# Design review: a nanobody against a Paracoccus BLUF protein

The target is a BLUF domain-containing protein from Paracoccus marcusii. The site is a largely helical surface that mixes charged, polar and hydrophobic side chains.

Target sequence: MINNWLYKSTALLAPKEQKFRLLLDQARLRNANMDITGYLHWEDGMFYQWIEWPAAELQIVERFIVASTSHKDLTVLSRNSAPSRQFSGWSMALGISDEASLFSFVAARGTTTVNQEDYVASILAFMNVQVRGSDHPG

Starting nanobody: QVQLQESGGGLVQAGGSLRLSCAASGTDDRIEGAGWYRQAPGKERELVAGINRDGRTFYADSVKSRFTISRDNAKNTVYLQMNSLKPEDTAVYYCAALVFNSRFFFYWGQGTQVTVSS

The two are predicted to dock like this:
């Protein structure tokens, strides 16, 4: 079984900062070594992350997400278990709003933040579109 | 804390091989994982291979089947065997180690240059 979180938080780093690149380096090594996969999106000072991991690593993963100094005001939008991953092969996929906007995607679907199930589904749909687009050469 | 010393870099002809070594020293053997990054001039640093405490490995697509990461726990050393080297593999290669103690700590080596001539 694979655990997953979708969460949002206030980002304390921006993509052009050296510290942001260092965060990515560290997260990708950590994720690769702990069999963690996911997608991190940054838009307008907010992080949105889908993160998935083997059930045996539950306490460590939740602990490092909460303890991270790269963000604050963490809100868990969904928490589940599934037999398979959404982002297999991606230790951390990265989206930055310059190429594709999560907020515009959600707005185009007619989704509001008030209906949490629809909101979560829209965010995950966005992330899947971005990953498939990255793997699709043309 | 953990200190990392890389060795084994150098100049090699395309199609050749090199073996990088990363020796870890310190007072704590709770290393959760280790990896190799590379950074070519003007490019972002990329994770090319990783190995965890249990021996599970990860490779970037660009080096898969050509590079092999391994670990010798008795020597506290991580190796990167690089075969079929290409000019685009030219970079500074950095060893990194991941330690968990309430939070994750990352330790970096100073880097070793690999130059692949055509």
């Amino acid at each position: 079984m694979i655990n997953n979180w979708l969460y949002k938080s206030t980002a304390l780093l921006a993509p052009k900062e050296q510290k942001f690149r260092l965060l990515l380096d560290q997260a990708r090594l950590r994720n690769a070594n702990m069999d963690i996969t996911g997608y991190l999106h940054w838009e307008d000072g907010m992080f949105y992350q889908w993160i998935e991991w083997p059930a045996a690593e539950l306490q460590i993963v939740e602990r490092f997400i909460v303890a991270s100094t790269s963000h604050k005001d963490l809100t868990v939008l969904s928490r589940n278990s599934a037999p398979s991953r959404q982002f297999s092969g991606w230790s951390m996929a990265l989206g930055i709003s310059d190429e594709a906007s999560l907020f515009s995607f959600v707005a185009a679907r007619g989704t509001t933040t008030v209906n949490q199930e629809d909101y979560v589904a829209s965010i995950l749909a966005f992330m899947n579109v971005q990953v498939r687009g990255s793997d699709h050469p043309g | 804390q953990v200190q990392l010393q890389e060795s084994g870099g150098g100049l090699v002809q395309a199609g050749g091989s090199l073996r990088l070594s990363c020796a870890a020293s310190g007072t704590d053997d709770r290393i959760e994982g280790a990896g190799w990054y590379r950074q070519a001039p003007g490019k972002e640093r990329e994770l090319v291979a990783g190995i965890n405490r249990d021996g599970r490995t990860f490779y970037a697509d660009s080096v898969k089947s050509r590079f092999t990461i391994s670990r010798d726990n008795a020597k506290n050393t991580v190796y990167l065997q690089m075969n079929s080297l290409k000019p685009e593999d030219t970079a500074v290669y950095y060893c990194a180690a991941l330690v968990f103690n309430s939070r994750f700590f990352f330790y970096w080596g100073q880097g070793t240059q690999v130059t692949v001539s055509s």

Binding has not been measured, and all structures and outcomes here are computed predictions. Numbering is sequential along each chain and follows no antibody scheme.

At the start, binder framework residues Tyr37, Arg45 and Trp108 surround target Asp25, with Arg45 forming a salt bridge. CDR2 meets target Ala32 and Asn33, while CDR3 covers target Gln26, Leu29, Arg30 and Phe64. Each variant mutates the baseline, the best binder so far.

## The CDRs along the target helices

The first variant has serine in place of Gly35, leucine in place of Ile51 and glutamate in place of Arg56. The original residues graze target Leu29, Asn33 and Asp35, respectively. Modelled with the target, it is seemingly a much weaker binder. No reliable pose emerges, though repulsion between the glutamate and target Asp35 is one possible cause.

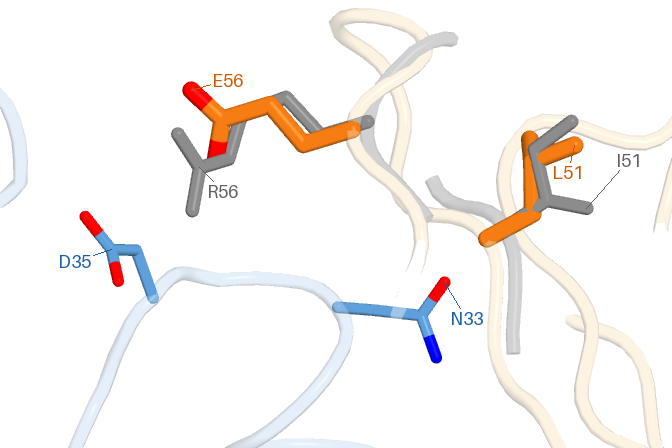
Glutamate in place of Arg56 and leucine in place of Ile51 are overlaid on the earlier pose, with old side chains gray, new ones orange, and target Asn33 and Asp35 blue. Throughout, dashed lines are the polar contacts of just the one model drawn; the discussion ignores those that don't recur across predictions.

Leucine in place of Phe104 alters a CDR3 residue resting on target Arg30 and Phe64. The binder is predicted to roughly match the baseline, so phenylalanine stays. Leucine keeps both contacts, suggesting that the aromatic ring is dispensable.

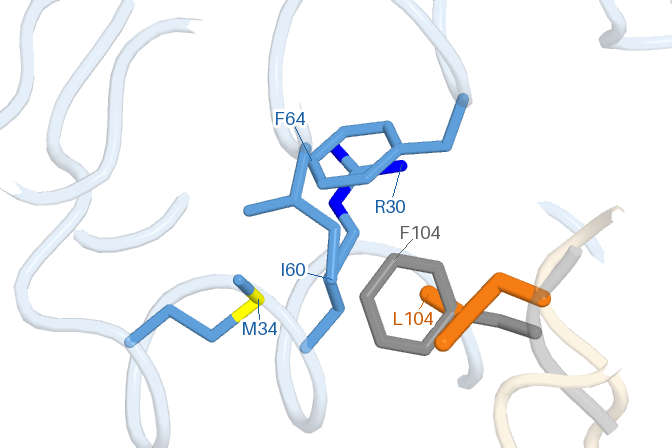
Leucine in place of Phe104 is shown with target Arg30, Met34, Ile60 and Phe64.

Aspartate in place of Gly33 and glutamine in place of Gly35 add side chains where CDR1 brushes target Asn33 and Leu29. Swap them in and predicted binding ends up far weaker. The pose is uncertain; burying polar groups here may be costly.

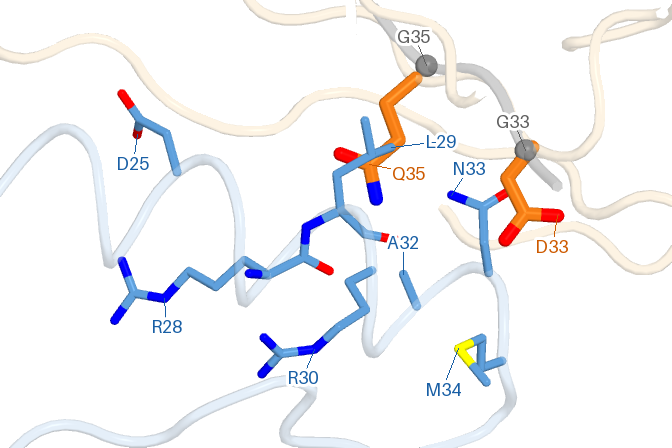
Aspartate in place of Gly33 and glutamine in place of Gly35 are overlaid near target Leu29 and Asn33.

Next come proline in place of Gly33, methionine in place of Phe58 and leucine in place of Phe106. The glycine skims target Asn33, Phe58 lies against target Ala32, and Phe106 covers target Gln26 and Leu29. The variant is expected to rank far below the baseline. It has no dependable pose, perhaps because proline distorts CDR1 or the lost rings provided useful packing.

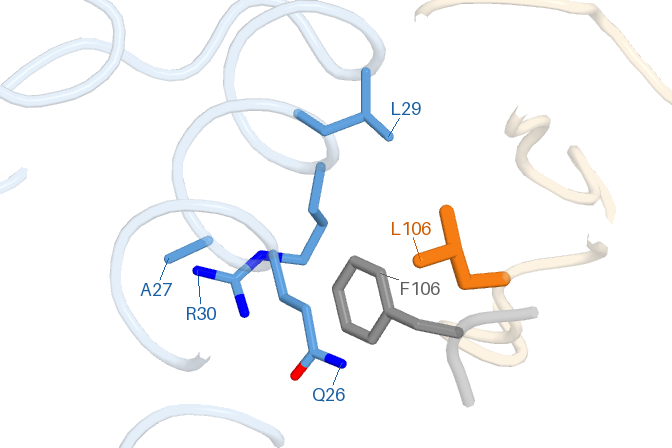
Leucine in place of Phe106 appears with target Gln26, Leu29 and Arg30.

Another variant puts isoleucine in place of Gly33, beside target Asn33, and glycine in place of Asn101, which has no steady partner. In the model it is a stronger binder, and it becomes the baseline. Ile33 packs against target Leu29, Arg30, Asn33 and Met34, plausibly filling space that glycine left empty, while Gly101 grazes target Arg63. Elsewhere CDR3 gains packing, and binder Asn52 loses its hydrogen bonds to target Asn33. Neither mutation can be credited alone.

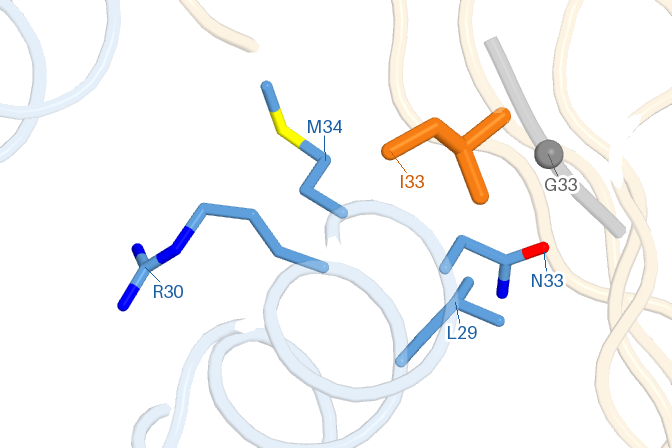
Isoleucine in place of Gly33 is shown with target Leu29, Arg30, Asn33 and Met34.

## Around target Leu29, Arg30 and Phe64

Tyrosine in place of Asn52, methionine in place of Phe58 and tyrosine in place of Leu98 come together. Asn52 now only brushes target Asn33, Phe58 meets target Ala32, and Leu98 sits against target Gln26, Leu29 and Arg30. With these in place, the modelled binder appears to underperform the baseline badly. Its placement is unreliable, and tyrosine may be too large for the space at 98.

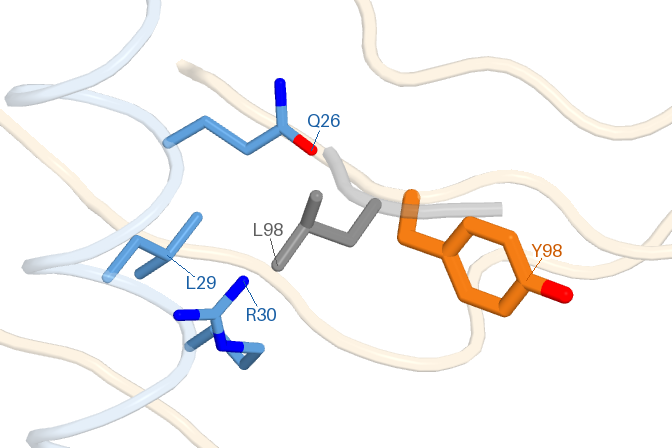
Tyrosine in place of Leu98 is overlaid near target Gln26, Leu29 and Arg30.

Methionine in place of Ile33 and methionine in place of Phe100 change the packing around target Leu29 through Met34 and on target Ile60, respectively. The binder ends up much weaker in prediction, with no convincing pose. Both positions remain hydrophobic, so shape or rigidity may matter too.

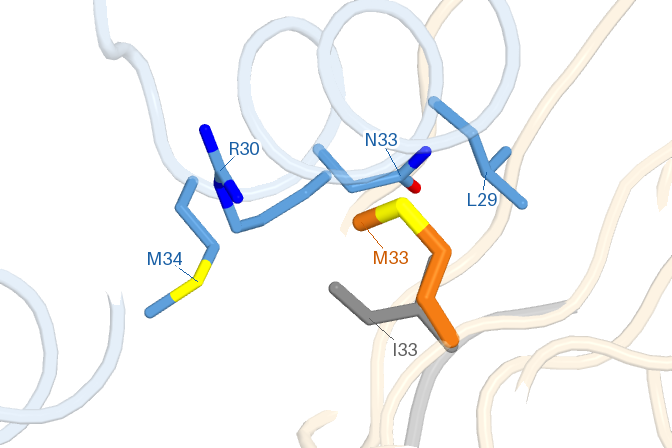
Methionine in place of Ile33 is overlaid near target Leu29, Arg30, Asn33 and Met34.

Isoleucine in place of Phe104 removes a ring that now contacts target Ile60, Arg63, Phe64 and Ala67. This variant ranks above the baseline in predicted binding and is carried forward. Ile104 keeps target Phe64 and trades the other contacts for target Gln26 and Arg30. Branching near the backbone may suit this spot, although leucine was tried on a different baseline and is not directly comparable.

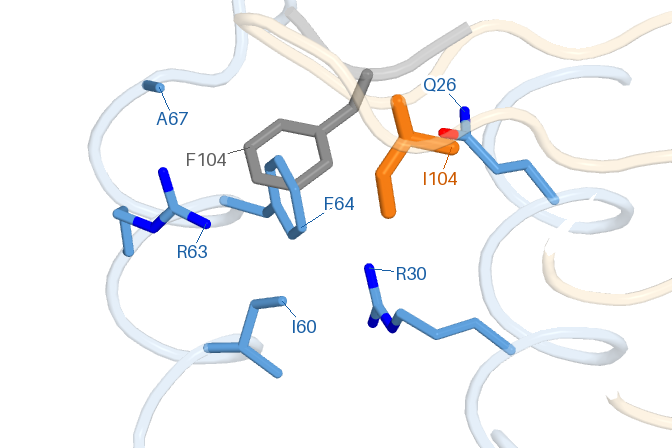
Isoleucine in place of Phe104 appears with target Gln26, Arg30, Arg63 and Phe64.

The next pair is arginine in place of Gly50, which skims target Leu29 and Asn33, and aspartate in place of Leu98, which rests on target Gln26, Leu29 and Arg30. Modelled in complex, this is seemingly a far weaker binder. No clear pose forms; crowding at 50 or charge against hydrophobic target Leu29 could be responsible.

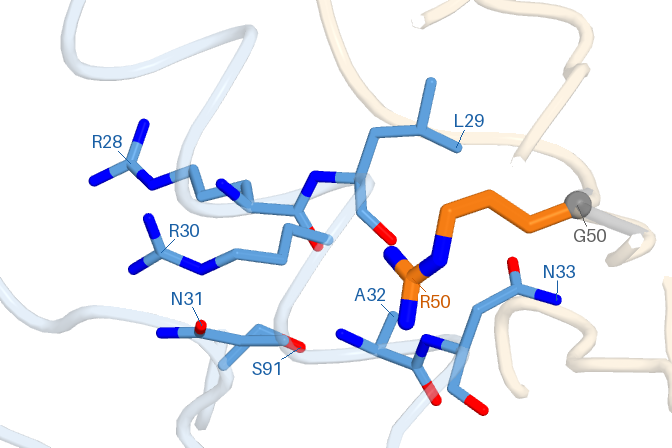
Arginine in place of Gly50 is overlaid near target Leu29, Ala32 and Asn33.

## The CDR2 and CDR3 edges

Tyrosine in place of Phe58 adds a hydroxyl to the ring on target Ala32, while methionine in place of Arg103 removes a charged residue grazing target Phe64 and Thr69. The binder is predicted to fall far short of the baseline. It lacks a trustworthy pose, and these modest contacts do not explain so large a drop.

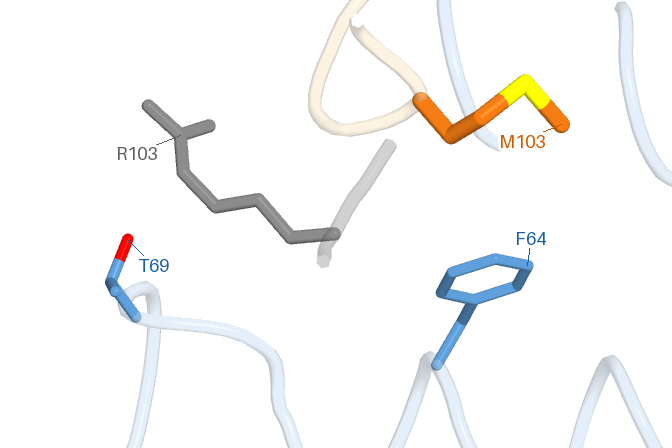
Methionine in place of Arg103 is overlaid near target Phe64 and Thr69.

Arginine in place of Asn52 joins asparagine in place of Phe58 and tryptophan in place of Ser102. Asn52 brushes target Asn33, Phe58 lies on target Ala32, and Ser102 skims target Phe64 and Ala67. Swap these in and predicted binding ends up stronger, so all three enter the baseline.

Arg52 packs against target Asn33 and forms a salt bridge with target Glu57. Asn58 retains target Ala32, and Trp102 makes only glancing contact. The binder's Gly101 backbone gains a hydrogen bond to target Arg63, while its Arg56 loses one to target Asn33. Arginine's reach and charge offer a plausible explanation, but its contribution is not isolated.

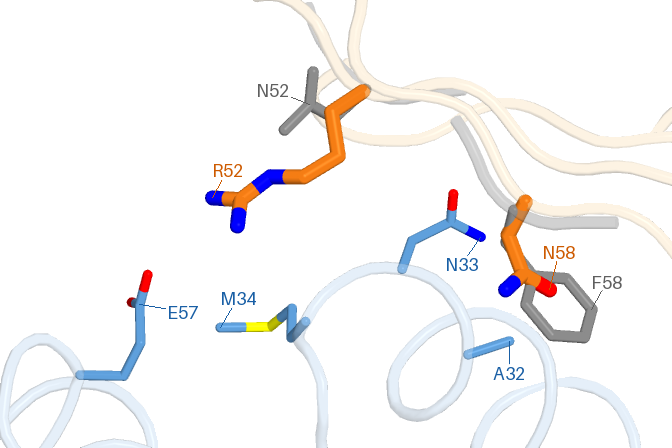
Arginine in place of Asn52 and asparagine in place of Phe58 appear with target Ala32, Asn33 and Glu57.

## Around target Asn33, Met34 and Ile60

Methionine in place of Arg56 alters a light contact with target Asn33, and isoleucine in place of Phe100 removes a ring spanning target Met34, Ile60 and Phe64. The variant's expected binding ranks far below the baseline. Met56 still grazes target Asn33, but Ile100 misses target Met34, and binder Ile104 loses target Gln26 and Arg30. The shorter side chain at 100 may loosen this whole patch.

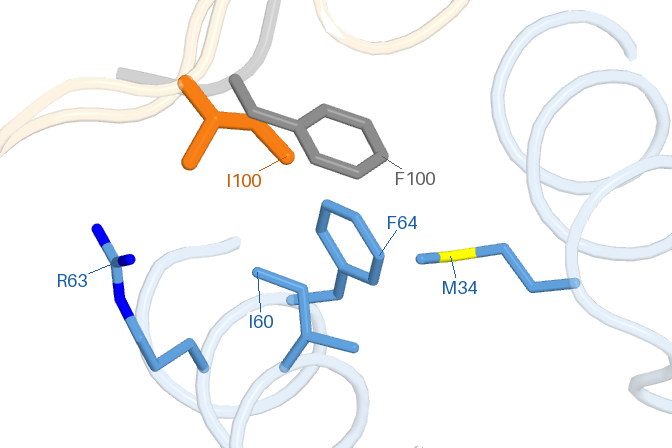
Isoleucine in place of Phe100 is shown with target Met34, Ile60, Arg63 and Phe64.

Threonine in place of Arg52, methionine in place of Phe100 and serine in place of Ile104 alter the bridge to target Glu57 and that same CDR3 patch. As modelled, this is a weaker binder. The salt bridge disappears, Met100 moves onto target Arg63 and Phe64, and Ser104 makes a backbone hydrogen bond with target Ala67. Binder Tyr37 and Leu98 both lose their packing against target Leu29, suggesting a shifted pose whose new contacts do not repay the losses.

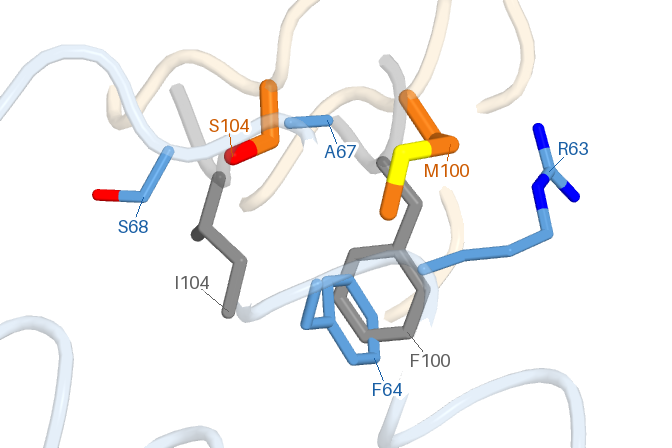
Serine in place of Ile104 and methionine in place of Phe100 appear with target Arg63, Phe64 and Ala67, the old binder overlaid on the new pose.

Leucine in place of Ala34, which skims target Leu29, accompanies tyrosine in place of Arg52 and tyrosine in place of Phe100, partners of target Glu57 and Met34, respectively. The binder is predicted to underperform the baseline by a wide margin. No pose is credible; lost charge pairing, a buried hydroxyl or crowding at 34 could each contribute.

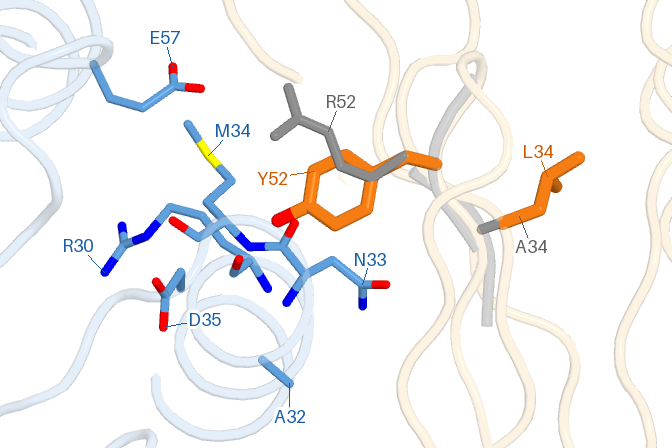
Tyrosine in place of Arg52 and leucine in place of Ala34 are overlaid near target Asn33, Met34 and Glu57.

Within CDR2, alanine in place of Gly50, lysine in place of Arg56 and methionine in place of Asn58 change light contacts with target Leu29 and Asn33 and packing against target Ala32. Computed binding ends up far weaker. With no settled pose, the contacts leave the cause open.

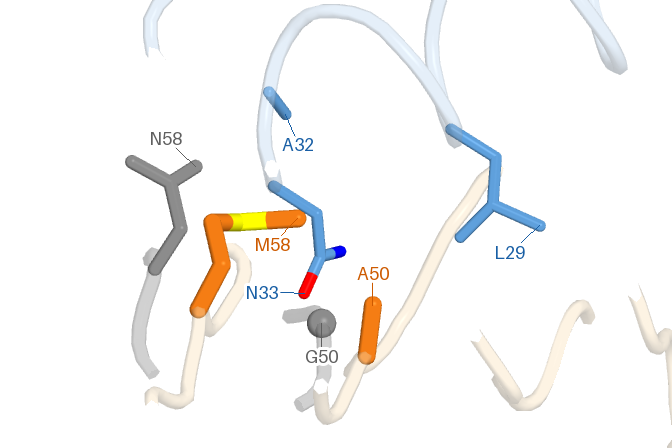
Methionine in place of Asn58 and alanine in place of Gly50 appear with target Leu29, Ala32 and Asn33.

Threonine in place of Ile51 and tyrosine in place of Arg56 both involve target Asn33, which the Ile51 backbone hydrogen-bonds and Arg56 brushes. The variant is predicted to rank alongside the baseline, which is retained. The hydrogen bond persists, as a backbone interaction can, and Tyr56 packs against target Asn33 without evident net benefit.

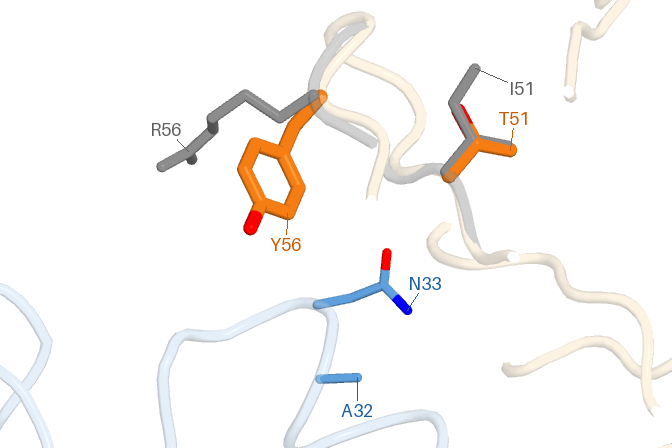
Threonine in place of Ile51 and tyrosine in place of Arg56 appear with target Ala32 and Asn33.

## The whole interface

The best design carries Ile33, Arg52, Asn58, Gly101, Trp102 and Ile104. It is predicted to bind far better than the start, with moderate confidence in the modelled interface.

Final sequence: QVQLQESGGGLVQAGGSLRLSCAASGTDDRIEIAGWYRQAPGKERELVAGIRRDGRTNYADSVKSRFTISRDNAKNTVYLQMNSLKPEDTAVYYCAALVFGWRIFFYWGQGTQVTVSS

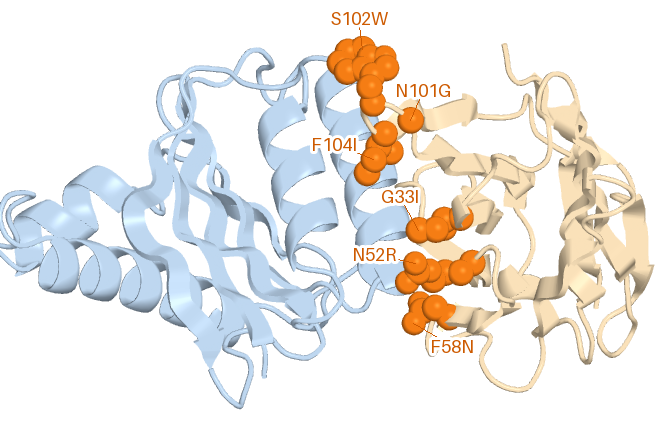
The final complex shows the target in pale blue and the binder in pale orange, with mutated side chains as orange spheres.

The predictions favor closely fitted hydrophobic side chains at the centre: binder Ile33 and Leu98 over target Leu29, Phe100 across target Met34, Ile60 and Phe64, and Ile104 between target Arg30 and Phe64. Only the gain from Ile104 is isolated. Around these, the favored design pairs binder Arg52 with target Glu57 and offers backbone hydrogen bonds from positions 51 and 101. Binder Tyr37, Arg45 and Trp108 hold target Asp25, though alternatives are untested.

The predictions disfavor variants with polar residues at binder positions 33, 98 or 104, anything larger than glycine at 35 or 50, methionine or tyrosine at 58, tyrosine at 52, or replacements for Phe100. These cautions cover only the substitutions tried and all come from combined mutations, so each remains an inference.